The target is GEK1, a D-aminoacyl-tRNA deacylase from Arabidopsis thaliana, an enzyme that removes D-amino acids mistakenly attached to tRNA. The site is built mostly from loops, with some strand and helix, and it mixes a cluster of histidines with charged and aromatic side chains. The binder is a 123-residue nanobody.

Target sequence: MVTLIVATTADPASINPAAALLAMPGWTAGPILPPDIKSFSNKQTRVIQHDRSIVKEDDLDLRWEEATGEVVDEVIFLSRHTAVSNRPALTVHPIGVLHLKDGESPPQGGKPGWAALPSTRIGPWFRLLKKMAEAHGLVPEFEITLEATHHGPITNKPTMFLEIGSTEEYWKRQDAAQVMALLMWEGLGLGGSEEVGKWKSETGKRKVLLGIGGGHYAPRHMDIALKDDIWVGHLLSGYSLPMEDPTQTKTTPGENYIGGNWRQSIKAAFEATKASFPGGEILAHLDHKSFKGWQKKAITEFLAEESINVGKPNDFT

Starting nanobody: EVQLVESGGGLVQPGGSLRLSCAASGFTFSSYEMSWVRQAPGKGLEWVAVIYSGGSETDYVDSVKGRFTISRDNAKKSLYLQMNSLRAEDTAVYYCARMSEDYDSGYYGFDVRGQGTLVTVSS

Structure prediction before any mutation:
């Protein structure tokens, strides 16, 4: 079983970290995947390099298995990050497209209502990335942050994105690319050290964060993700929780009549998180300041109905 | 300041053609995925087409596949939409949109759009 790292030559924030990783010891040329995708191997790690948009190449895990006979255990995508603020950032996030309804076409890949299996490495590697960026002098210039769950491509195995943002100047930064390569080198144990962030099933003593609410950069959930030994699943921002204001409808009063895709979003994210963390204790953490009272009540009642435990920051120990 | 200015809308009969243009300024145009989105009277925004930063990859909503072609000229910082075989249901205000991962500012993951250009398809 292998870890598949995906880069595209179309994106300097993708290909530069991959090139920096491939410059480290132990890489050998691998097979060419149809149509002409180069690959490289080191221990249990595979790097592939295509030339398309990173979010539109679906099912690379299954395509790898078909071409090679090797089962993929997880997928790591290397990509640029864009932001309204244009601020420099190094980011980590799970993927999914929870805000669209059936029949809508997602312009950034994936499929409507779908949440990928989150990589178990999101939390541990976010913490490791922060330490490495600090040690290599990238902080405070680069903000080190999680992102809420968003976009594709479609995958069938635990997935995360590692990104450099947020403008062309920063996408091309070789020191940032080197830190991303060191993250992968140490995180995957390629230098001989123990790898970081692999989930080894135990009795359910490990806490797994399911973030509910807040903005794209998950500010309230990041405080929890920075704690030792906390694992991170999906992070649902407000845009993944469409809720119709009950004062704008002619339905009977009560949260049971609140429309929008918010129930399906929470359920999909919870089930994907649960599948990635067998035996884990999943705690939903609500960013209370991002919700009106009627929203908080509806979400809390739904979580109870679904037997999804709620966690306050102090419950993550 | 990021600006997007659409042009080329107008009145056209069913089966006709129009070419929309979008002039971009205030950012590195070649580095962003760009989209056309539209809003029919009384309806919400509908994503129509996207073109990726390299210019060779595109995608379309099913209702316009085979009829509409998105393109870009990175040297001129311009985005285009060639609309052929127009139908009454294509009547809308068409917006040029810059894509972003910061979805807080937009439903379809775009952060900036222009003021739009009206396309009316009527006999």
């Amino acid at each position: 079983m292998v870890t598949l790292i995906v880069a595209t030559t179309a994106d300097p924030a993708s290909i530069n970290p991959a090139a920096a990783l491939l410059a480290m010891p132990g890489w050998t040329a691998g097979p060419i995947l149809p149509p002409d995708i180069k690959s490289f191997s080191n221990k249990q790690t595979r790097v592939i390099q295509h030339d398309r948009s990173i979010v539109k190449e679906d099912d690379l895990d299954l395509r790898w298995e078909e071409a090679t006979g090797e089962v993929v255990d997880e997928v790591i995508f290397l990509s640029r990050h864009t932001a309204v603020s244009n601020r420099p950032a190094l980011t980590v996030h799970p993927i999914g497209v929870l805000h669209l309804k059936d029949g809508e076409s997602p312009p950034q890949g994936g499929k409507p209502g779908w949440a990928a299996l989150p990589s178990t490495r999101i939390g541990p590697w976010f913490r490791l990335l922060k330490k490495m960026a600090e040690a290599h002098g990238l902080v405070p210039e680069f903000e080190i942050t999680l992102e809420a769950t968003h976009h594709g491509p479609i995958t069938n195995k635990p997935t995360m994105f590692l990104e450099i943002g947020s403008t062309e100047e920063y996408w091309k930064r070789q020191d940032a690319a080197q830190v991303m390569a060191l993250l992968m080198w140490e995180g995957l144990g390629l230098g001989g050290s123990e790898e970081v962030g692999k989930w080894k099933s135990e009795t359910g003593k490990r806490k797994v964060l399911l973030g509910i609410g807040g903005g794209h950069y998950a500010p309230r959930h990041m405080d929890i993700a920075l704690k030792d030994d906390i694992w991170v699943g999906h992070l649902l921002s407000g845009y993944s929780l469409p809720m119709e204001d009950p004062t704008q409808t002619k339905t009977t009063p009560g949260e049971n009549y609140i429309g929008g895709n918010w129930r399906q979003s929470i359920k999909a994210a919870f089930e994907a998180t649960k599948a990635s963390f067998p035996g884990g204790e999943i705690l939903a953490h609500l960013d209370h300041k991002s919700f009106k009272g009627w929203q908080k009540k509806a979400i809390t009642e739904f979580l109870a109905e679904e037997s999804i435990n709620v966690g306050k920051p102090n419950d993550f120990t | 300041e990021v600006q997007l200015v659409e042009s080329g809308g107008g009145l056209v009969q069913p089966g006709g053609s129009l070419r929309l243009s979008c002039a971009a300024s205030g950012f590195t145009f070649s580095s962003y995925e760009m989209s056309w989105v539209r809003q029919a009277p009384g309806k919400g925004l509908e994503w129509v087409a996207v073109i990726y930063s390299g210019g060779s990859e595109t995608d379309y909503v099913d209702s316009v596949k085979g009829r509409f072609t998105i393109s870009r000229d990175n040297a001129k910082k311009s985005l285009y939409l060639q609309m052929n075989s127009l139908r009454a249901e294509d009547t809308a205000v068409y917006y040029c949109a810059r894509m972003s991962e910061d979805y807080d500012s937009g439903y379809y993951g775009f952060d900036v759009r222009g003021q739009g250009t009206l396309v009316t398809v009527s006999s």

All structures and binding changes here come from computer modelling of the interface, and none has been measured. Residues are numbered sequentially along each chain, without an antibody numbering scheme.

In the starting model, CDR1 lies against the target's Arg80 and Trp171, CDR2 meets the target loop from Arg52 to Lys56, and CDR3 reaches in among the histidines. Each variant is built on the working design, the best one so far, and compared with it.

In the computational screen, Asp104Met in CDR3 is predicted to weaken binding. The aspartate rests against the target's Gly215 and His216 and hydrogen-bonds to the His216 backbone. Methionine cannot make an equivalent bond, which may be the cause, but the variant cannot be placed reliably and its contacts are unknown. Asp104 stays.

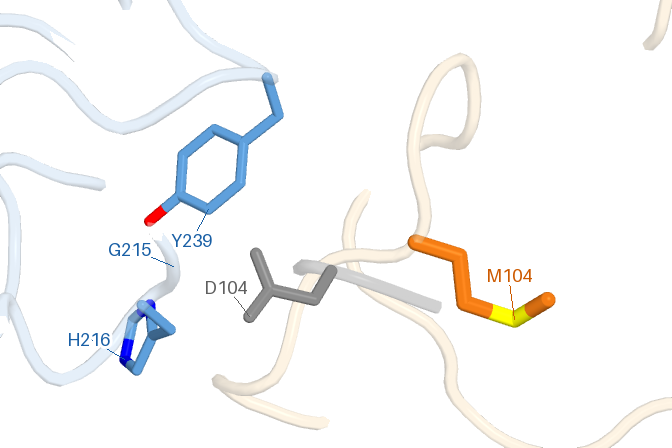
Asp104Met near target Gly215, His216 and Tyr239, with the old side chain gray, the new one orange and the target's residues blue. Only one of the repeated predictions is pictured each time, with dashes for its possible hydrogen bonds; the discussion ignores those that don't recur across predictions.

For binding to the target, Tyr103Leu in CDR3 is predicted to be roughly neutral. Leucine keeps the tyrosine's packing against target His150 and Tyr239. It gives up a hydrogen bond to target Gln108, while its backbone finds one to His216. The bond to Gln108 therefore seems replaceable, but with nothing gained overall, the tyrosine remains.

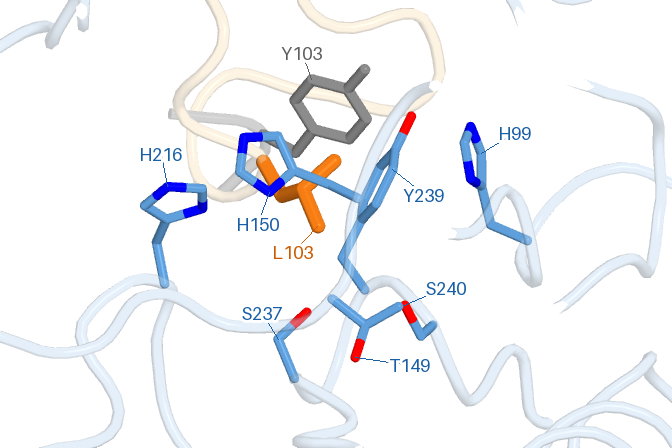
Tyr103Leu among target residues including His150, His216 and Tyr239.

Consider Ser100Thr in CDR3, which greatly improves predicted binding. Serine only grazes the target around Thr82 to Val84, whereas threonine settles against Thr82 and Ala83. Next door, the binder's Glu101 gains a main-chain hydrogen bond with target Thr82, though it loses its bond to His151. The extra methyl group probably fills a small gap and steadies CDR3 against this loop. This becomes the working design.

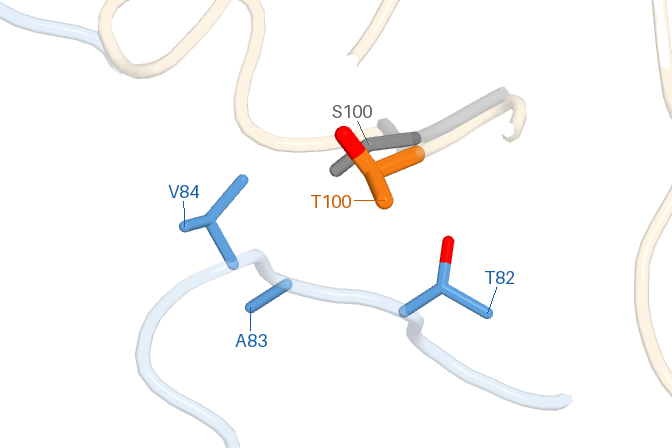
Ser100Thr beside target Thr82, Ala83 and Val84.

Grafting Asp104Asn and Tyr108Met onto the working design greatly loosens its modelled grip. Asparagine leaves target Gly215 and His216 and merely brushes Val84. Methionine, further along CDR3, still lies against target His99 and Tyr239, but the backbone hydrogen bond to Gln108 is gone. The binder's Glu57 also loses its salt bridge to target Arg52. Either replacement could be responsible, and both are dropped.

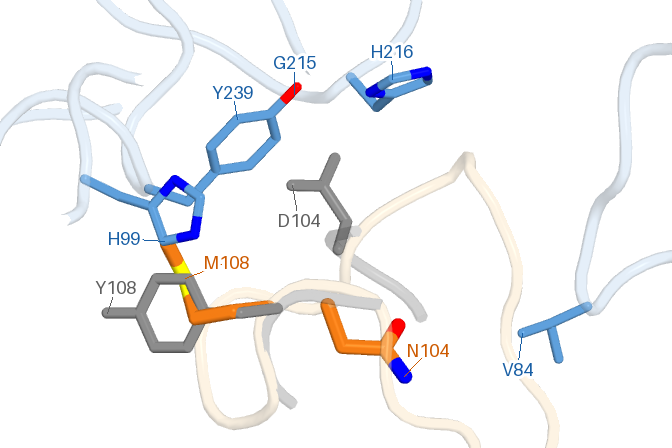
Asp104Asn and Tyr108Met with target Val84, His99, Gly215, His216 and Tyr239.

Between the working design and a variant with Tyr103Trp and Phe110Met, the better predicted binder is the variant, by a little. Tryptophan keeps the contacts with target Gln108, His150 and Tyr239 and extends to His99 and His151. Methionine, near the end of CDR3, makes less contact with target Pro107 than phenylalanine does. The broad indole plausibly suits this ring-lined surface, although the two effects cannot be separated. Both replacements are carried forward.

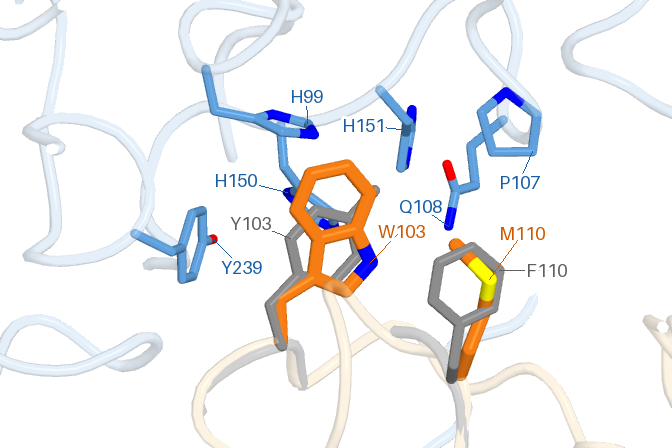
Tyr103Trp and Phe110Met with target His99, Pro107, Gln108, His150, His151 and Tyr239.

Ser31Asn with Asp102Asn, set against the working design, is computed to bind far more weakly. In CDR1, Asn31 stays on target Trp171 but lacks the serine's backbone hydrogen bond to Arg80. In CDR3, Asn102 keeps most of the aspartate's packing, but trades the hydrogen bond to the target's Val84 backbone for a main-chain bond with Thr82. A carboxylate is a good acceptor for a backbone NH, so neutralizing it may be costly. Neither replacement is kept.

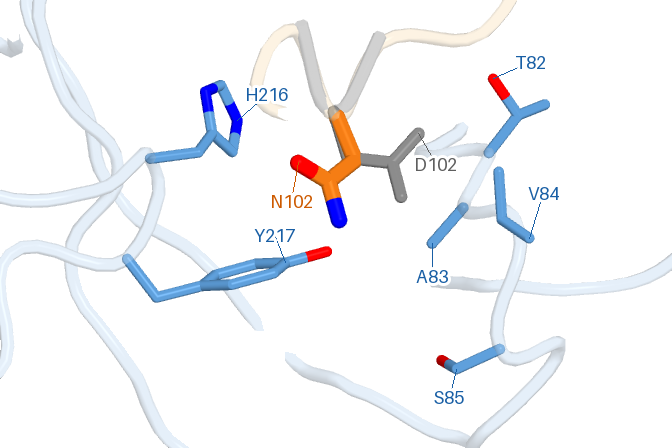
Asp102Asn with target Thr82 to Ser85, His216 and Tyr217.

In the screen, the combination of Ser31Asn, Ser105Phe and Val112Tyr is predicted to weaken binding. Here Asn31 keeps the bond to target Arg80 and adds one to Glu168. In CDR3, Phe105 leans on target Val84, which serine hardly reaches, and Tyr112 just skims the same residue. These local changes look harmless, but the binder's Thr100 loses contact with target Ala83, and its Asp102 loses the bond to the Val84 backbone. CDR3 may be sitting less well, and the variant is set aside.

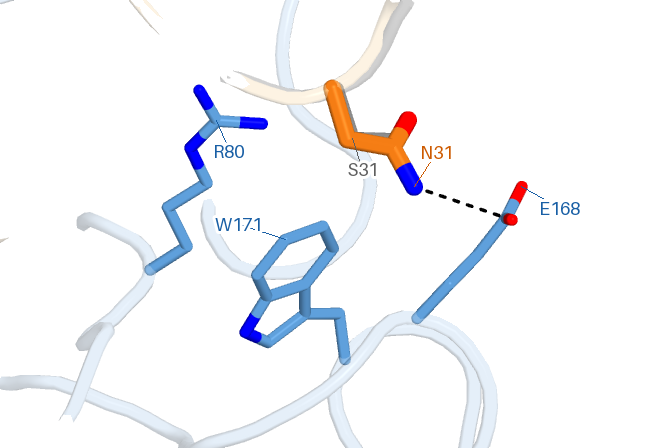
Ser31Asn with target Arg80, Glu168 and Trp171.

For predicted binding, the set of Ser31Asn, Thr100Ile and Ser105Tyr is strongly detrimental. Isoleucine puts more bulk and no hydroxyl where threonine fits against target Thr82 and Ala83, and tyrosine adds a large ring near target Val84. Crowding is possible, but the model finds no dependable binding orientation, so contacts cannot settle the matter. The working design stands.

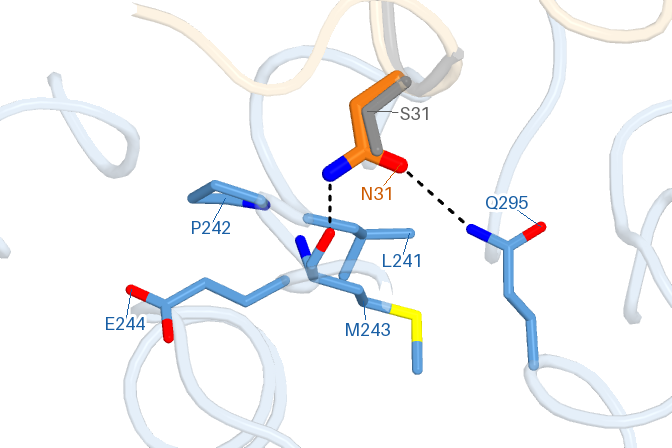
Ser31Asn, with the old binder laid onto the new pose, near target Leu241 to Glu244 and Gln295.

Consider Ser31Asn with Ser105Phe, a pair that leaves predicted binding about where it is. Asn31 again bonds to target Glu168 and Phe105 again covers Val84, while the binder's Tyr32 loses contact with target Trp171. The pair is not adopted. It does, however, differ from the earlier weakened Phe105 variant only in retaining Val112, which implicates Val112Tyr in that loss even though the valine has no steady contact with the target.

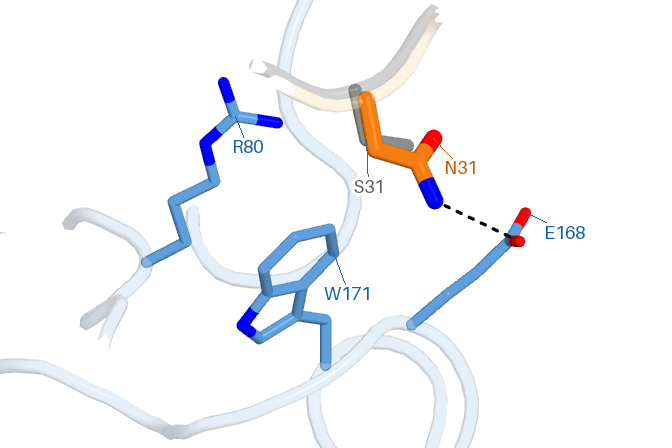
Ser31Asn beside the target's Arg80, Glu168 and Trp171.

Grafting Trp103Ile, Met110Tyr and Asp111Val onto the working design loosens its predicted grip severely. Isoleucine holds none of the tryptophan's contacts with target His99, Gln108, His150, His151 and Tyr239. Tyr110 finds no stable partner, and Val111, like the aspartate, only brushes target Val84. Losing the indole is the most visible change, but leucine is tolerated at 103 in the starting design, so the other CDR3 replacements may share the blame. None is retained.

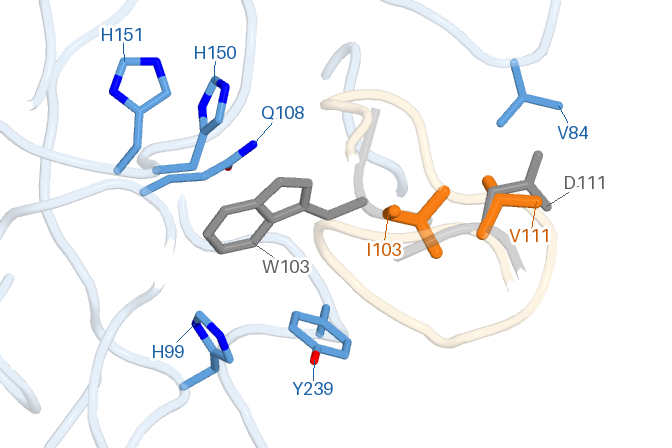
Trp103Ile and Asp111Val with target Val84, His99, Gln108, His150, His151 and Tyr239.

Of the working design and a variant carrying Ser31Asn, Ser53Val, Ser56Lys and Ser105Phe, the variant is predicted to bind slightly better. Asn31 and Phe105 make their familiar contacts with target Glu168 and Val84. Since that pair alone is neutral, the edge presumably comes from the CDR2 replacements, though the contacts do not explain it. The binder's Val53 is as marginal to target Arg80 as the serine, and its Lys56 has no consistent partner. All four enter the working design.

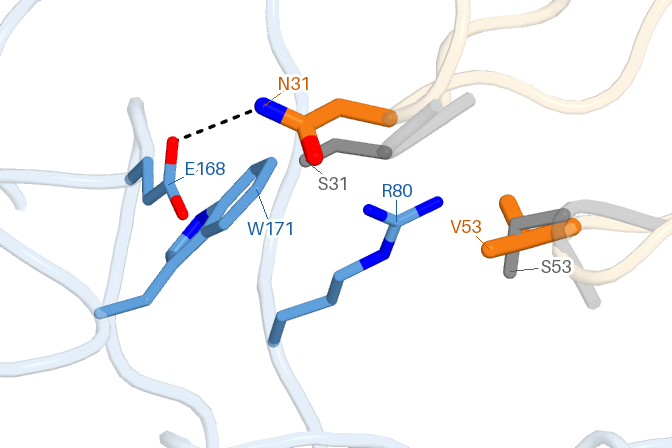
Ser31Asn and Ser53Val with target Arg80, Glu168 and Trp171.

Val53Thr, Lys56Gln and Phe105Tyr together, versus the working design, give far weaker computed binding. Of the outgoing residues, only Phe105 has a firm contact, with target Val84. The variant's position on the target is too uncertain to interpret, so these modest chemical changes have no structural explanation for their effect. Tyr105 also appears in an earlier variant that cannot be placed, which is suggestive but does not isolate it. The variant is discarded.

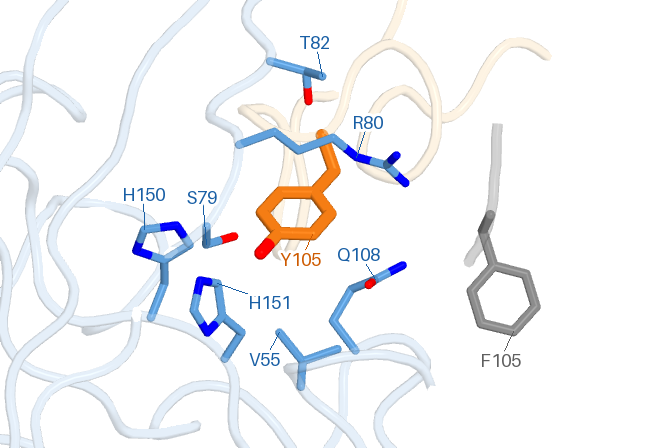
Phe105Tyr, with the old binder laid onto the new pose, among target residues including Arg80, Thr82, Gln108 and His150.

In the screen, Val53Thr with Phe105His is predicted to strengthen binding slightly. Thr53 remains at the fringe of target Arg80, and histidine takes over the contact with Val84. The contacts are essentially unchanged and do not account for the gain. Thr53 is evidently acceptable here, which shifts suspicion for the preceding loss toward the binder's Gln56 or Tyr105. Thr53 and His105 are carried forward.

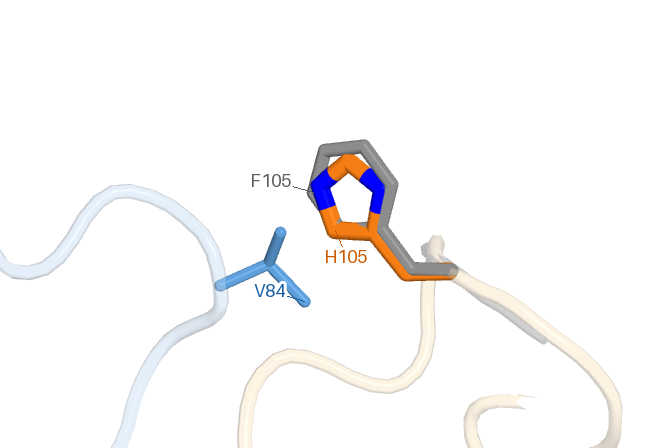
Phe105His beside target Val84.

For binding to the target, Glu101Lys in CDR3 is computed to be about neutral. Glutamate hydrogen-bonds to target His81 but sits close to the like charges of Glu147 and Glu163. Lysine forms a salt bridge with target Glu163 and bonds to Ser79 and the Arg80 backbone. Both residues make the same backbone hydrogen bonds to target Thr82, His150 and His216. Perhaps the main chain does most of the work, or the cost of stripping water from lysine cancels its new bonds. Glu101 stays.

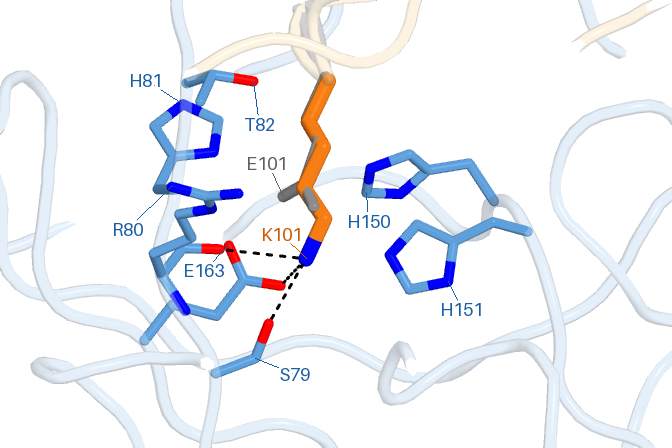
Glu101Lys with target Ser79 to Thr82, His150, His151 and Glu163.

Consider Asp104Tyr, which sharply worsens predicted binding. Tyrosine abandons target Gly215 and His216, including the backbone hydrogen bond, and lies against Val84 instead. The disturbance reaches CDR1, where the binder's Glu33 loses its salt bridge to target Arg80. Taken with the methionine and asparagine variants, this suggests that the position needs a short, charged hydrogen-bond acceptor. The aspartate is retained.

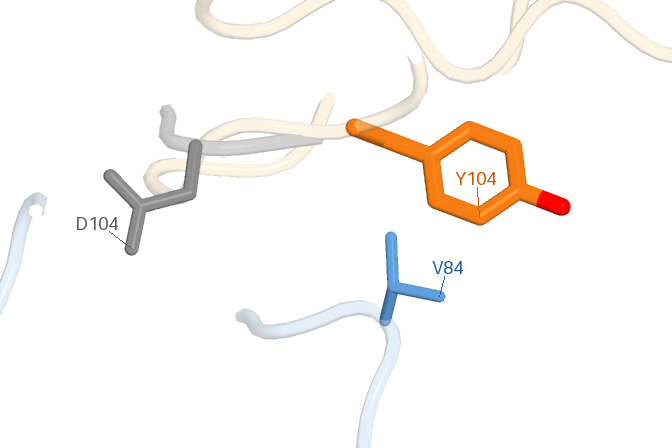
Asp104Tyr near target Val84, with the old binder laid onto the new pose.

The best design overall is the one reached with Val53Thr and Phe105His. Relative to the start, it carries Ser31Asn, Ser53Thr, Ser56Lys, Ser100Thr, Tyr103Trp, Ser105His and Phe110Met. It is predicted to bind far better than the starting nanobody, and its interface is modelled with confidence.

Final nanobody: EVQLVESGGGLVQPGGSLRLSCAASGFTFSNYEMSWVRQAPGKGLEWVAVIYTGGKETDYVDSVKGRFTISRDNAKKSLYLQMNSLRAEDTAVYYCARMTEDWDHGYYGMDVRGQGTLVTVSS

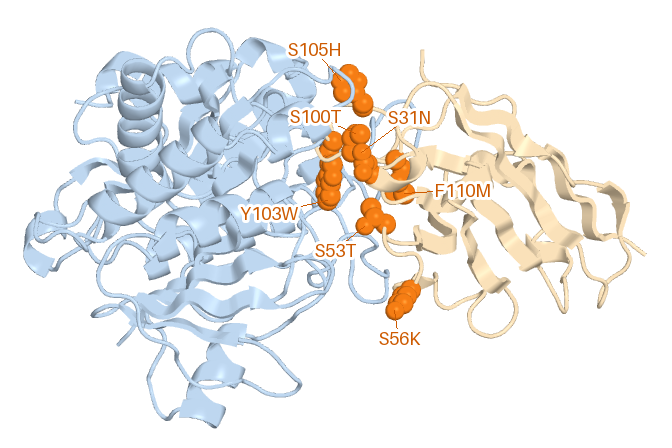
The whole final complex, with the target pale blue, the binder pale orange and the side chains that differ from the start as orange spheres.

The predictions favor a binder whose CDR3 fits closely from position 100 to 104. Threonine at 100, against target Thr82 and Ala83, gives the one large gain traceable to a single replacement. Position 101 bonds through its backbone and accepts either glutamate or lysine. Aspartates at 102 and 104 bond to the target backbone at Val84 and His216, with the firmer evidence at 104. Position 103 suits a sizeable hydrophobic or aromatic side chain against target His150 and Tyr239, and tryptophan covers the most ground.

Around this core, the favored design keeps salt bridges from its Glu33, Glu57 and Asp59 to target Arg80, Arg52 and Lys56, respectively, along with packing by its own Trp47, Tyr52 and Tyr108. Binder positions 31, 53 and 105 allow some variety. The predictions argue against replacing Asp104 or putting tyrosine at 112. More tentatively, because these appear only alongside other replacements, they disfavor asparagine at 102, isoleucine at 100 or 103, and tyrosine at 105.